# A helical minibinder and its contact surface

## The covered surface

The surface in question is a patch of helix and strand on a SMODS-associated and fused to various effectors domain-containing protein from Peptostreptococcus. Two target helices and a neighboring strand present nonpolar side chains, interspersed with serine, threonine and glutamine. A 72-residue minibinder covers them with its first two helices.

Target sequence: MKIGLFKGRHELPVKNFIFEETVNPTDLVGMRTQIHEKLKNAASVKLYVTGLTVATTEVVSYCIGNIIPITLLHYDRDTDSYFKQIVLSEQQATILKYDCGLNSL

Starting binder: GISIKKMIAILKVFIRFLDENPNSVNLVAEILAIETGMGEIFQKINKAFDEGDKEEFEKDLEEFLDKLKEMA

Predicted starting complex, target first:
């Protein structure tokens, strides 16, 4: 799944966004609800960001807690391009599923 | 939220891949420290990361892992 964090700040190469309207940065419950609604069926996530924010860390926390592979794409204004940061890889997610399965049984 | 047992499993996996992806290990350590209120150990982790002191970074990550195990 390719998805942007915030709609409307920059022209991003995606059509879908987690936060399509102004977000209250102190409303963690509201953010977590929107993150869940957008990502609940995602097999993997490529998230387009413009920096590390509370919203970014909430998305990463959701993905690592639900063992969803996630890569961040950071916009670099100087090069007008994106660079990738793999946070939770497919390989790490596979290992986590085994480890968490053993712990829950 | 993320259970303490799951946090332990997450941190173990990220420590295993430390050489491949140290930036993501530091990010995940920050997230877990916020979730648990362990700002002091993360300040040590982040300082070692910023200084490029790999031995201290790994040592402080193992200390954080031990602290999580004490909470479990």
């Amino acid at each position: 799944m390719k998805i942007g964090l915030f709609k409307g700040r920059h022209e991003l190469p995606v059509k879908n966004f987690i936060f399509e309207e102004t977000v209250n940065p102190t409303d963690l419950v509201g953010m977590r609800t929107q993150i869940h609604e957008k990502l609940k069926n995602a097999a993997s996530v490529k998230l387009y960001v413009t920096g590390l924010t509370v919203a970014t860390t909430e998305v990463v926390s959701y993905c690592i807690g639900n063992i969803i592979p996630i890569t961040l794409l950071h916009y670099d204004r100087d090069t007008d391009s994106y660079f990738k940061q793999i946070v939770l890889s497919e390989q790490q997610a596979t290992i986590l599923k085994y480890d968490c399965g053993l712990n829950s049984l | 939220g993320i259970s303490i047992k799951k946090m332990i499993a997450i941190l173990k996996v990220f420590i295993r891949f430390l050489d491949e992806n140290p930036n993501s290990v530091n990010l995940v350590a920050e997230i877990l420290a916020i979730e648990t209120g362990m700002g002091e150990i993360f300040q040590k982790i982040n300082k070692a990361f910023d200084e490029g002191d790999k031995e201290e970074f790994e040592k402080d990550l193992e200390e954080f892992l031990d602290k999580l195990k004490e909470m479990a």

The binder's helix 1 lies across the target's Ile64, Leu88 and Leu96, while helix 2 runs from the target's strand at Val87 toward Ser61. All structures and outcomes here are computed predictions, and none comes from the bench.

Each step makes one replacement in the working design, the best binder so far. Replaced residues always belong to the binder.

## The two helices and their connecting loop

Step 1 puts leucine in place of Lys5, a helix 1 residue with no lasting hold on the target. Predicted binding is essentially unchanged, so lysine stays. The leucine only grazes the target's Asn103, and the binder's Ile31 slips off the target's Thr57. This position probably lies too far out to bury a nonpolar group usefully.

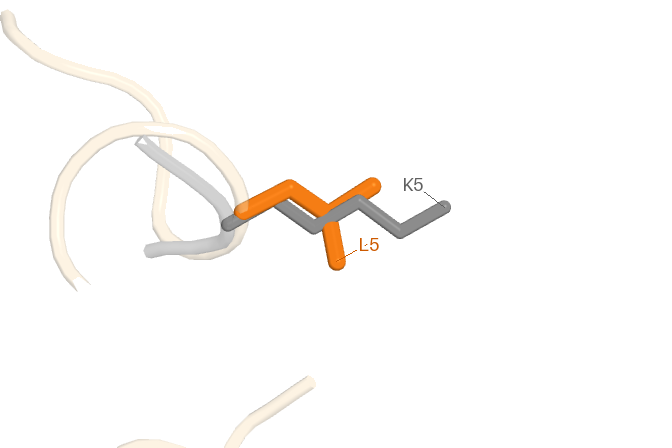
Leucine in place of Lys5, with the old side chain gray and the new one orange; target residues, blue in these close-ups, are too distant to appear here. Each close-up shows one of several predicted models, with close polar atoms joined by dashes; a bond that most other predictions lack is treated as absent in the text.

Step 2 tries tyrosine in place of Val13, which rests on the target's Gln92 and Leu96 from helix 1. The result is a large predicted loss. No reliable bound arrangement emerges, perhaps because a long, rigid ring cannot fit against the target helix.

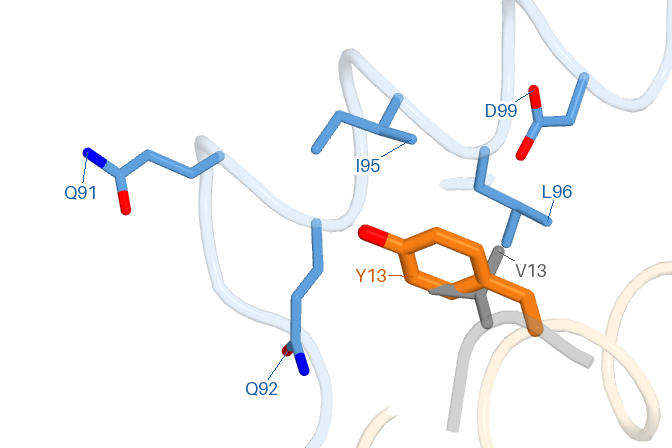
Tyrosine in place of Val13, with the target's Gln92, Ile95 and Leu96.

On helix 2, Leu27 sits against the target's Val87, and step 3 puts alanine in its place. This is predicted to diminish binding sharply, leaving the binder's placement uncertain. A lone methyl group likely leaves empty the space that leucine fills beside the strand.

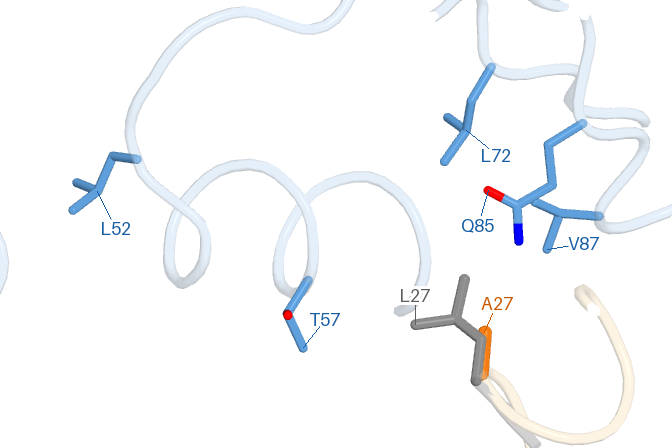
Alanine in place of Leu27, with the target's Leu72, Gln85 and Val87.

Step 4 introduces aspartate in place of Asn21, a loop residue that brushes the target's Ile86. A large predicted loss follows, with no dependable model of the complex. The two side chains have nearly the same shape, so the likely cause is the negative charge, which is costly to draw out of water beside a strand's backbone carbonyls.

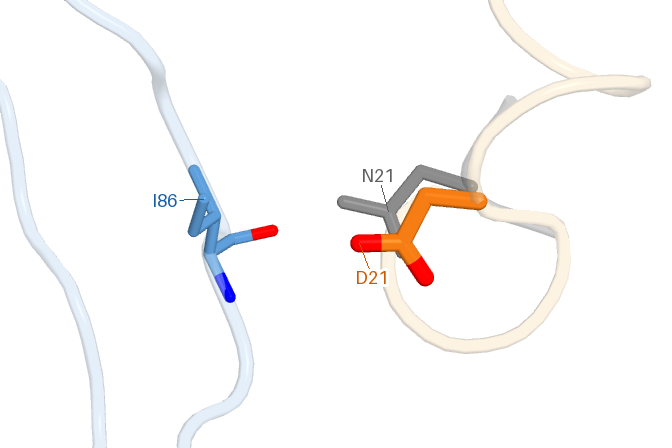
Aspartate in place of Asn21, with the target's Ile86.

## The face of helix 2

Step 5 puts methionine in place of Ile31, which nestles among the target's Thr57, Val60 and Ser61. The replacement is predicted to diminish binding. Methionine keeps Val60 and Ser61 but trades Thr57 for Ile64. Although the binder's Lys6 now reaches the target's Ile67, its Ser24 and Glu35 both lose their hydrogen bonds to the target. The longer side chain may shift the seating of helix 2.

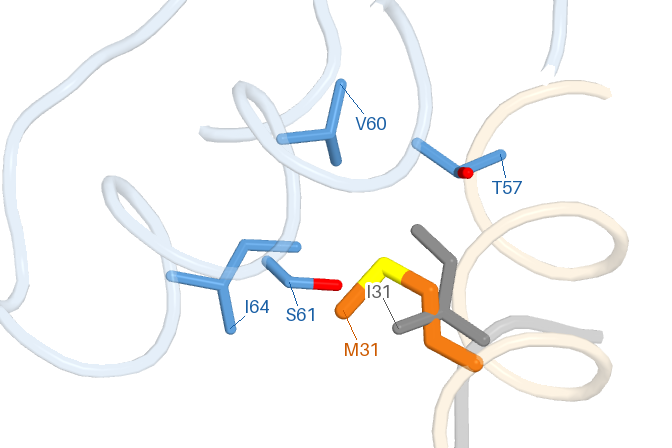
Methionine in place of Ile31, with the target's Thr57, Val60, Ser61 and Ile64.

Val28 lightly touches the target's Ile64 and Val87, and step 6 sets leucine in its place. Predicted binding falls steeply, and the binder finds no convincing position. A light contact need not mean spare room: even one extra carbon may crowd this spot.

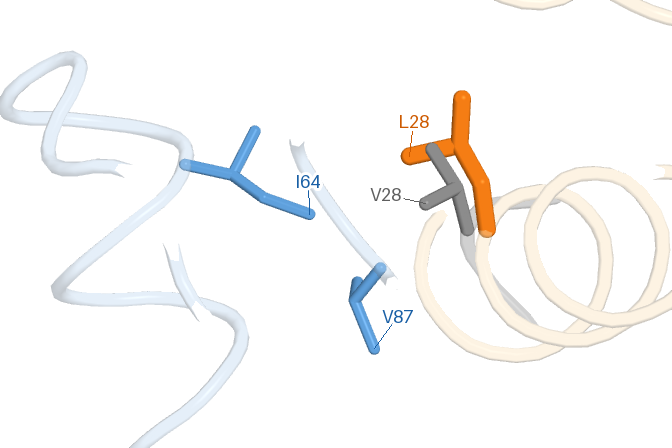
Leucine in place of Val28, with the target's Ile64 and Val87.

Step 7 tests methionine in place of Glu35, which hydrogen-bonds to the target's Ser61. This brings a large predicted loss, and the complex cannot be modelled with confidence. Methionine is a poor stand-in for a carboxylate as a hydrogen-bond acceptor, so it plausibly removes a polar anchor.

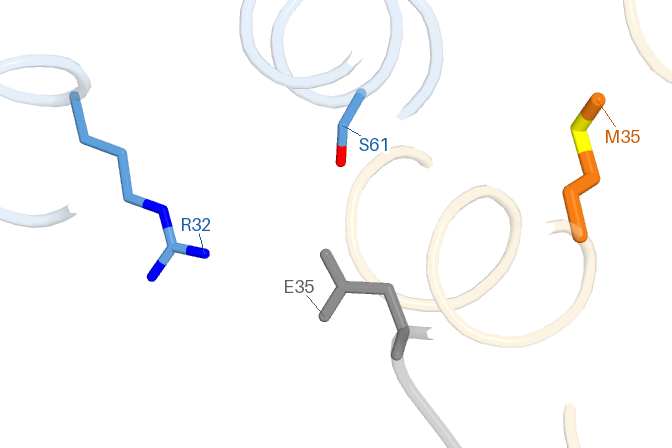
Methionine in place of Glu35, laid onto the working design's pose, with the target's Arg32 and Ser61.

Step 8 returns to the contact with the target's Val87, using valine in place of Leu27. The outcome is a predicted loss, milder than with alanine. Valine only skims the target's Gln85 and Val87. The binder's Phe14 picks up the target's Gln92, but Ser24 loses its bond to the strand backbone and Ile31 leaves the target's Thr57. Both shortened side chains suggest that leucine's reach matters.

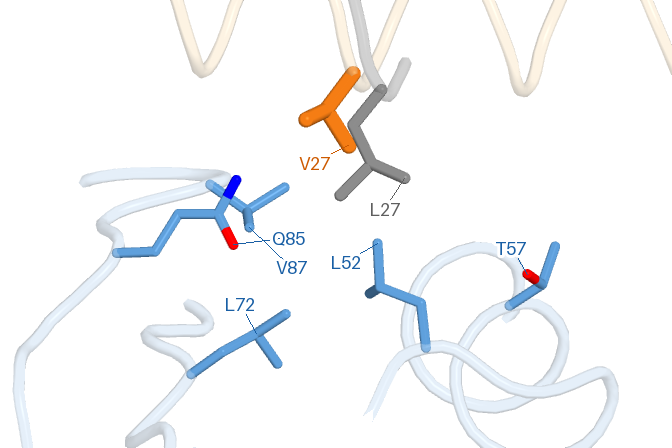
Valine in place of Leu27, with the target's Leu72, Gln85 and Val87.

In step 9, tyrosine stands in place of Ile31, the partner of the target's Thr57, Val60 and Ser61. It is predicted to diminish binding greatly, and no trustworthy arrangement results. Taken with methionine, this points to a site that suits a compact, branched side chain.

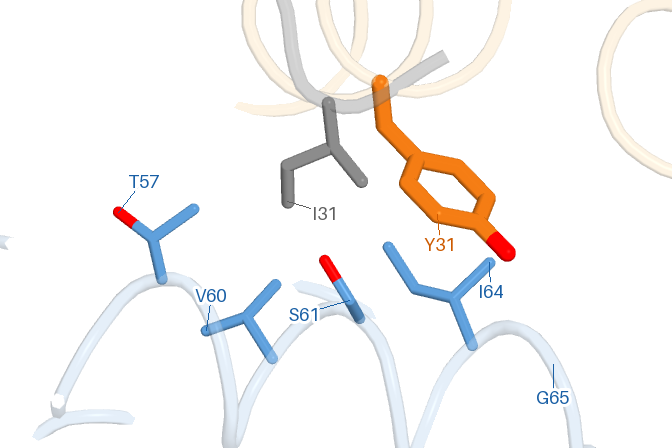
Tyrosine in place of Ile31, with the target's Thr57, Val60, Ser61 and Ile64.

## The turn beside the target's strand

Step 10 puts proline in place of Asn21, the loop residue just touching the target's Ile86. There is no clear predicted gain or loss, and asparagine remains. Proline makes no persistent contact itself, but the binder's Pro22 settles on the target's Ile86, and Phe14 meets the target's Gln92. That an uncharged residue is tolerated supports charge as aspartate's problem.

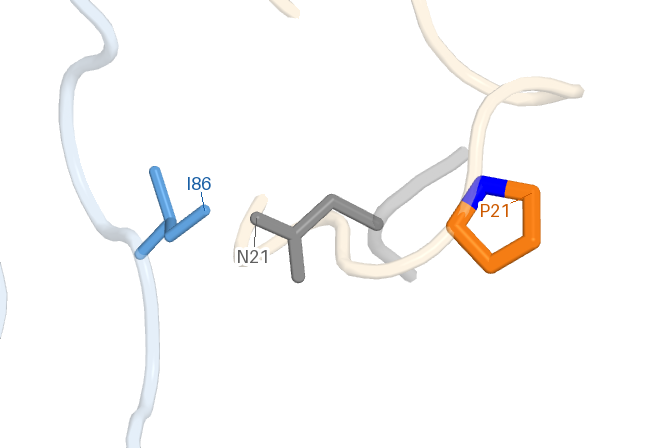
Proline in place of Asn21, with the target's Ile86.

Asn23, at the start of helix 2, has only glancing contact with the target's Gln85. Step 11 tries proline in its place, and the predicted loss is large, with the binder's position left unresolved. So faint a contact does not explain this. Proline may distort the turn, since it restricts the backbone and lacks an amide hydrogen.

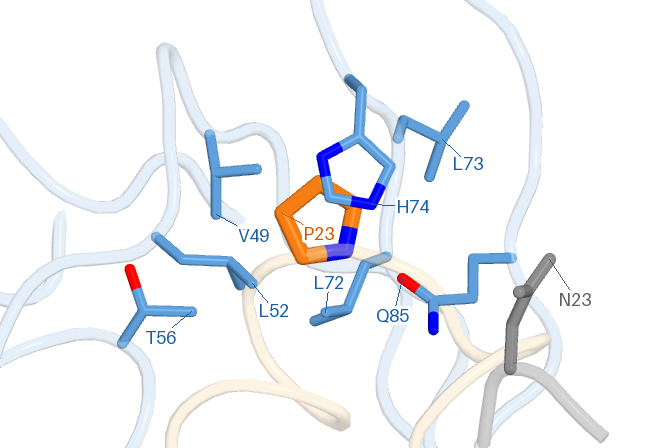
Proline in place of Asn23, laid onto the working design's pose, with the target's Leu72, His74 and Gln85.

## Along helix 1

Step 12 puts tyrosine in place of Lys6, which lies against the target's Gly65 and Cys100 and hydrogen-bonds to the Gly65 backbone. This is predicted to diminish binding. Tyrosine bonds to the target's Ile64 backbone instead and adds contacts with Ile67 and Leu96. Meanwhile the binder's Ile31 loses the target's Thr57 and Ser61, and Glu35 loses its hydrogen bond. The ring seems to win local contact at the expense of helix 2.

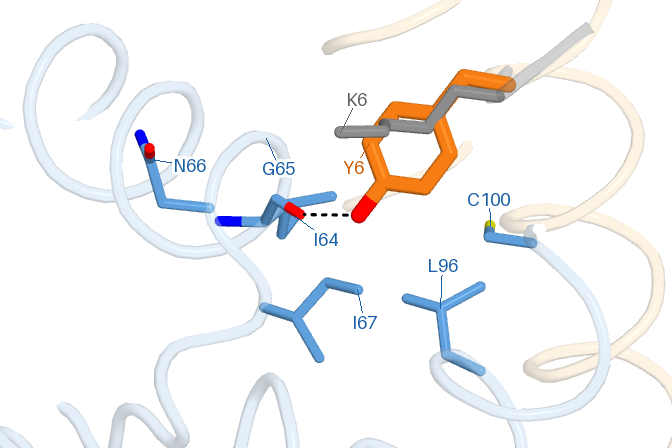
Tyrosine in place of Lys6, with the target's Ile64, Gly65, Ile67, Leu96 and Cys100.

Step 13 puts proline in place of Ala9, which grazes the target's Leu96 and Cys100. The replacement is predicted to boost binding, and it enters the working design. Proline sits firmly on Cys100, while the binder's Ile2 gains the target's Ser61 and Val28 closes onto the target's Ile64. Proline usually disrupts helices, but here a small bend may seat the binder more snugly.

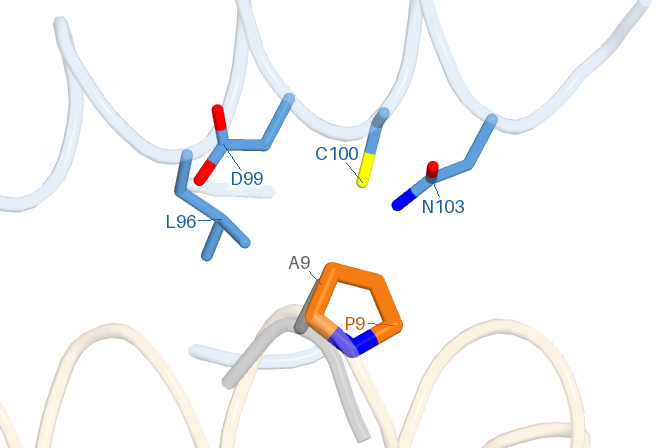
Proline in place of Ala9, with the target's Leu96, Asp99, Cys100 and Asn103.

Next door, Ile10 rests on the target's Ile64 and Leu96. Step 14, asparagine in place of Ile10, gives a large predicted loss and no credible bound structure. An amide between these nonpolar side chains would probably give up water without finding hydrogen-bond partners.

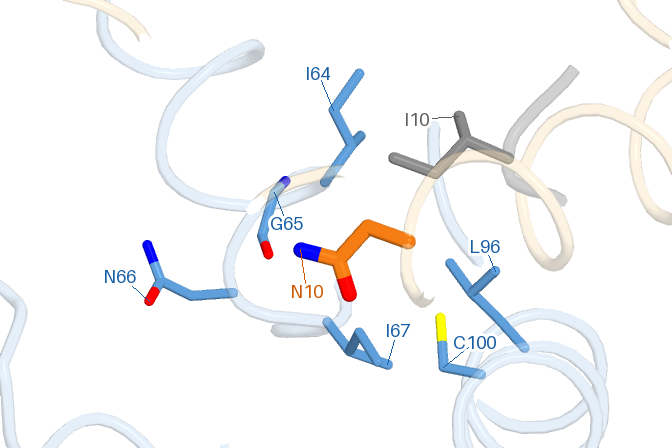
Asparagine in place of Ile10, laid onto the working design's pose, with the target's Ile64 and Leu96.

Step 15 tries leucine in place of Phe14, whose ring covers the target's Val87 and Leu88. Binding is predicted to diminish severely, and the modelled placement becomes unreliable. Leucine is also nonpolar, so what it lacks is presumably the size and flat face of the ring.

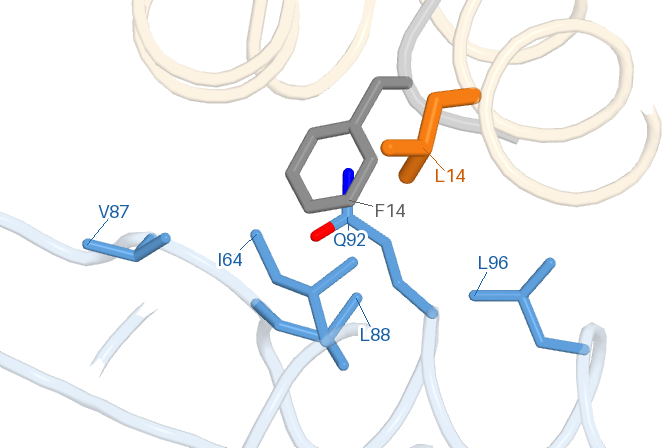
Leucine in place of Phe14, with the target's Ile64, Val87, Leu88 and Leu96.

## The loop and its flanking helices

In the working design with Pro9, Asn21 now hydrogen-bonds to the backbone of the target's Ile86. Step 16 puts glutamine in its place. The result is a predicted gain, and glutamine is carried forward alongside Pro9. It hydrogen-bonds to the target's Val87 backbone and to Gln92. The binder's Ser24 gains a bond to the target's Gln85, although Ser24 and Leu27 both ease away from Val87. An extra methylene apparently lets the neutral amide bridge strand and helix.

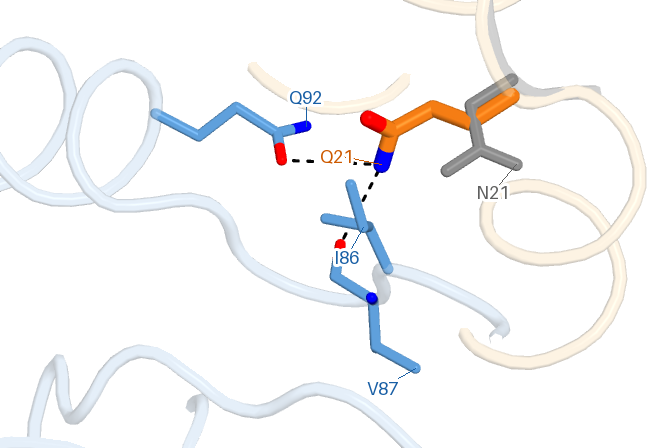
Glutamine in place of Asn21, with the target's Ile86, Val87 and Gln92.

Leu27 now makes only light contact with the target's Thr57, Val60, Leu72, Gln85 and Val87. Step 17 tries phenylalanine in its place, for a large predicted loss. The ring does press on Val60, Leu72 and Val87, and the binder's Val13 and Phe14 gain contacts with the target's Ile95 and Gln92, respectively. However, Phe14 leaves the target's Ile64, Gln21 loses its backbone bond, and Ser24 loses the target's Gln85. The binder's Glu35 also approaches the target's like-charged Glu58. The ring probably wedges the binder out of position, so this site seems sensitive to excess bulk as well as to too little.

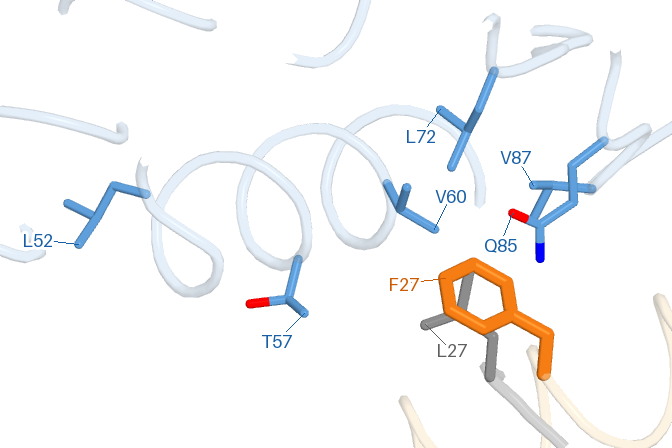
Phenylalanine in place of Leu27, with the target's Val60, Leu72 and Val87.

Step 18 puts leucine in place of Val13, still against the target's Gln92 and Leu96. Predicted binding holds about level, and valine stays. Leucine adds the target's Ile95, but the binder's Phe17 loses the target's Gln91 and Ile95, and Phe14 loses the target's Ile64. These changes may roughly cancel. Unlike tyrosine, a modestly larger aliphatic group appears to fit.

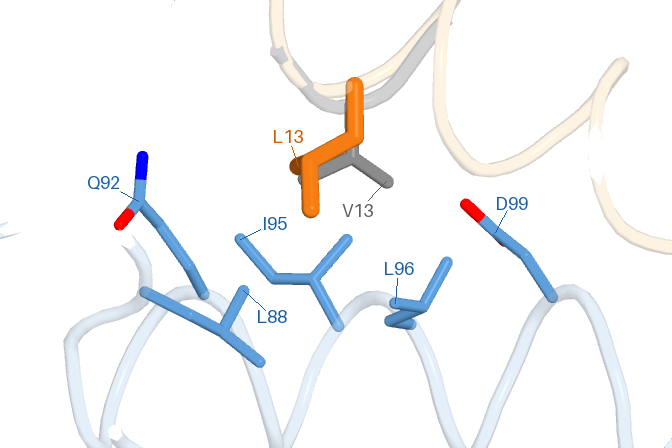
Leucine in place of Val13, with the target's Gln92, Ile95 and Leu96.

Step 19 tests arginine in place of Lys6, which by now only brushes the target's Gly65. The prediction shows no appreciable change, so lysine is retained. Arginine forms no stable contact, and the binder's Ile2 loses the target's Ser61. Either flexible, charged side chain can probably turn toward water, whereas tyrosine lodged in the interface.

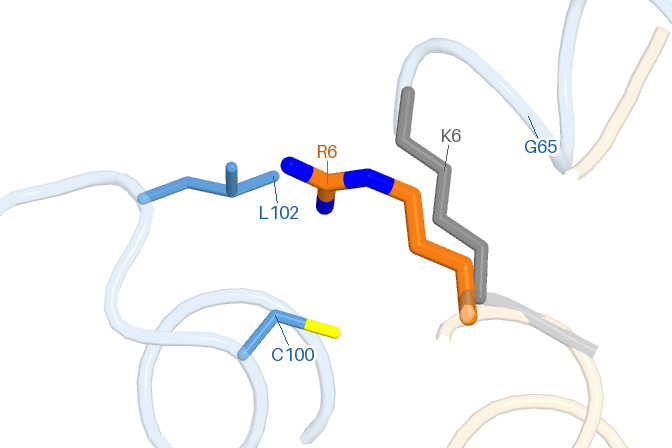
Arginine in place of Lys6, with the target's Gly65, Cys100 and Leu102.

## The interface as a whole

The best design carries proline in place of Ala9 and glutamine in place of Asn21. Together they give a large predicted gain over the start, with a confidently modelled interface.

Final binder: GISIKKMIPILKVFIRFLDEQPNSVNLVAEILAIETGMGEIFQKINKAFDEGDKEEFEKDLEEFLDKLKEMA

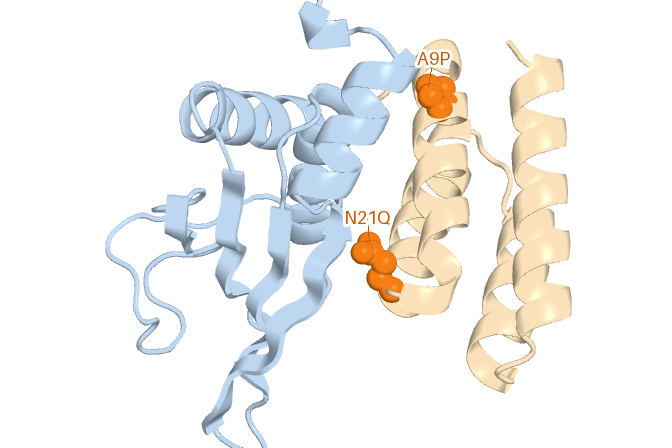
The final complex, with the target pale blue, the binder pale orange, and the changed side chains Pro9 and Gln21 as orange spheres.

The predictions favor a nonpolar center on the binder's helix 1: isoleucine at 10 against the target's Ile64 and Leu96, phenylalanine at 14 over Ile64, Val87 and Leu88, and valine or leucine at 13. Proline at 9 suits the target's Cys100. The binder's Ile2, Arg16 and Phe17 also make contact, though none was varied.

On helix 2, they favor closely fitted aliphatic residues: leucine at 27, valine at 28 and isoleucine at 31. Around these, they favor polar links, with the binder's Gln21 bonding to the target's Val87 backbone and Gln92, and its Glu35 to the target's Ser61. The binder's Ser24, also never varied, bonds to the target's Gln85 and Ile86 backbone.

They disfavor aromatic rings at binder positions 6, 13, 27 and 31, smaller side chains at 14 and 27, and longer ones at 28 and 31. They also weigh against a polar residue at 10, negative charge at 21, proline at 23 and a nonpolar residue at 35. Above all, they favor side chains that fit their own site while preserving the packing and hydrogen bonds elsewhere.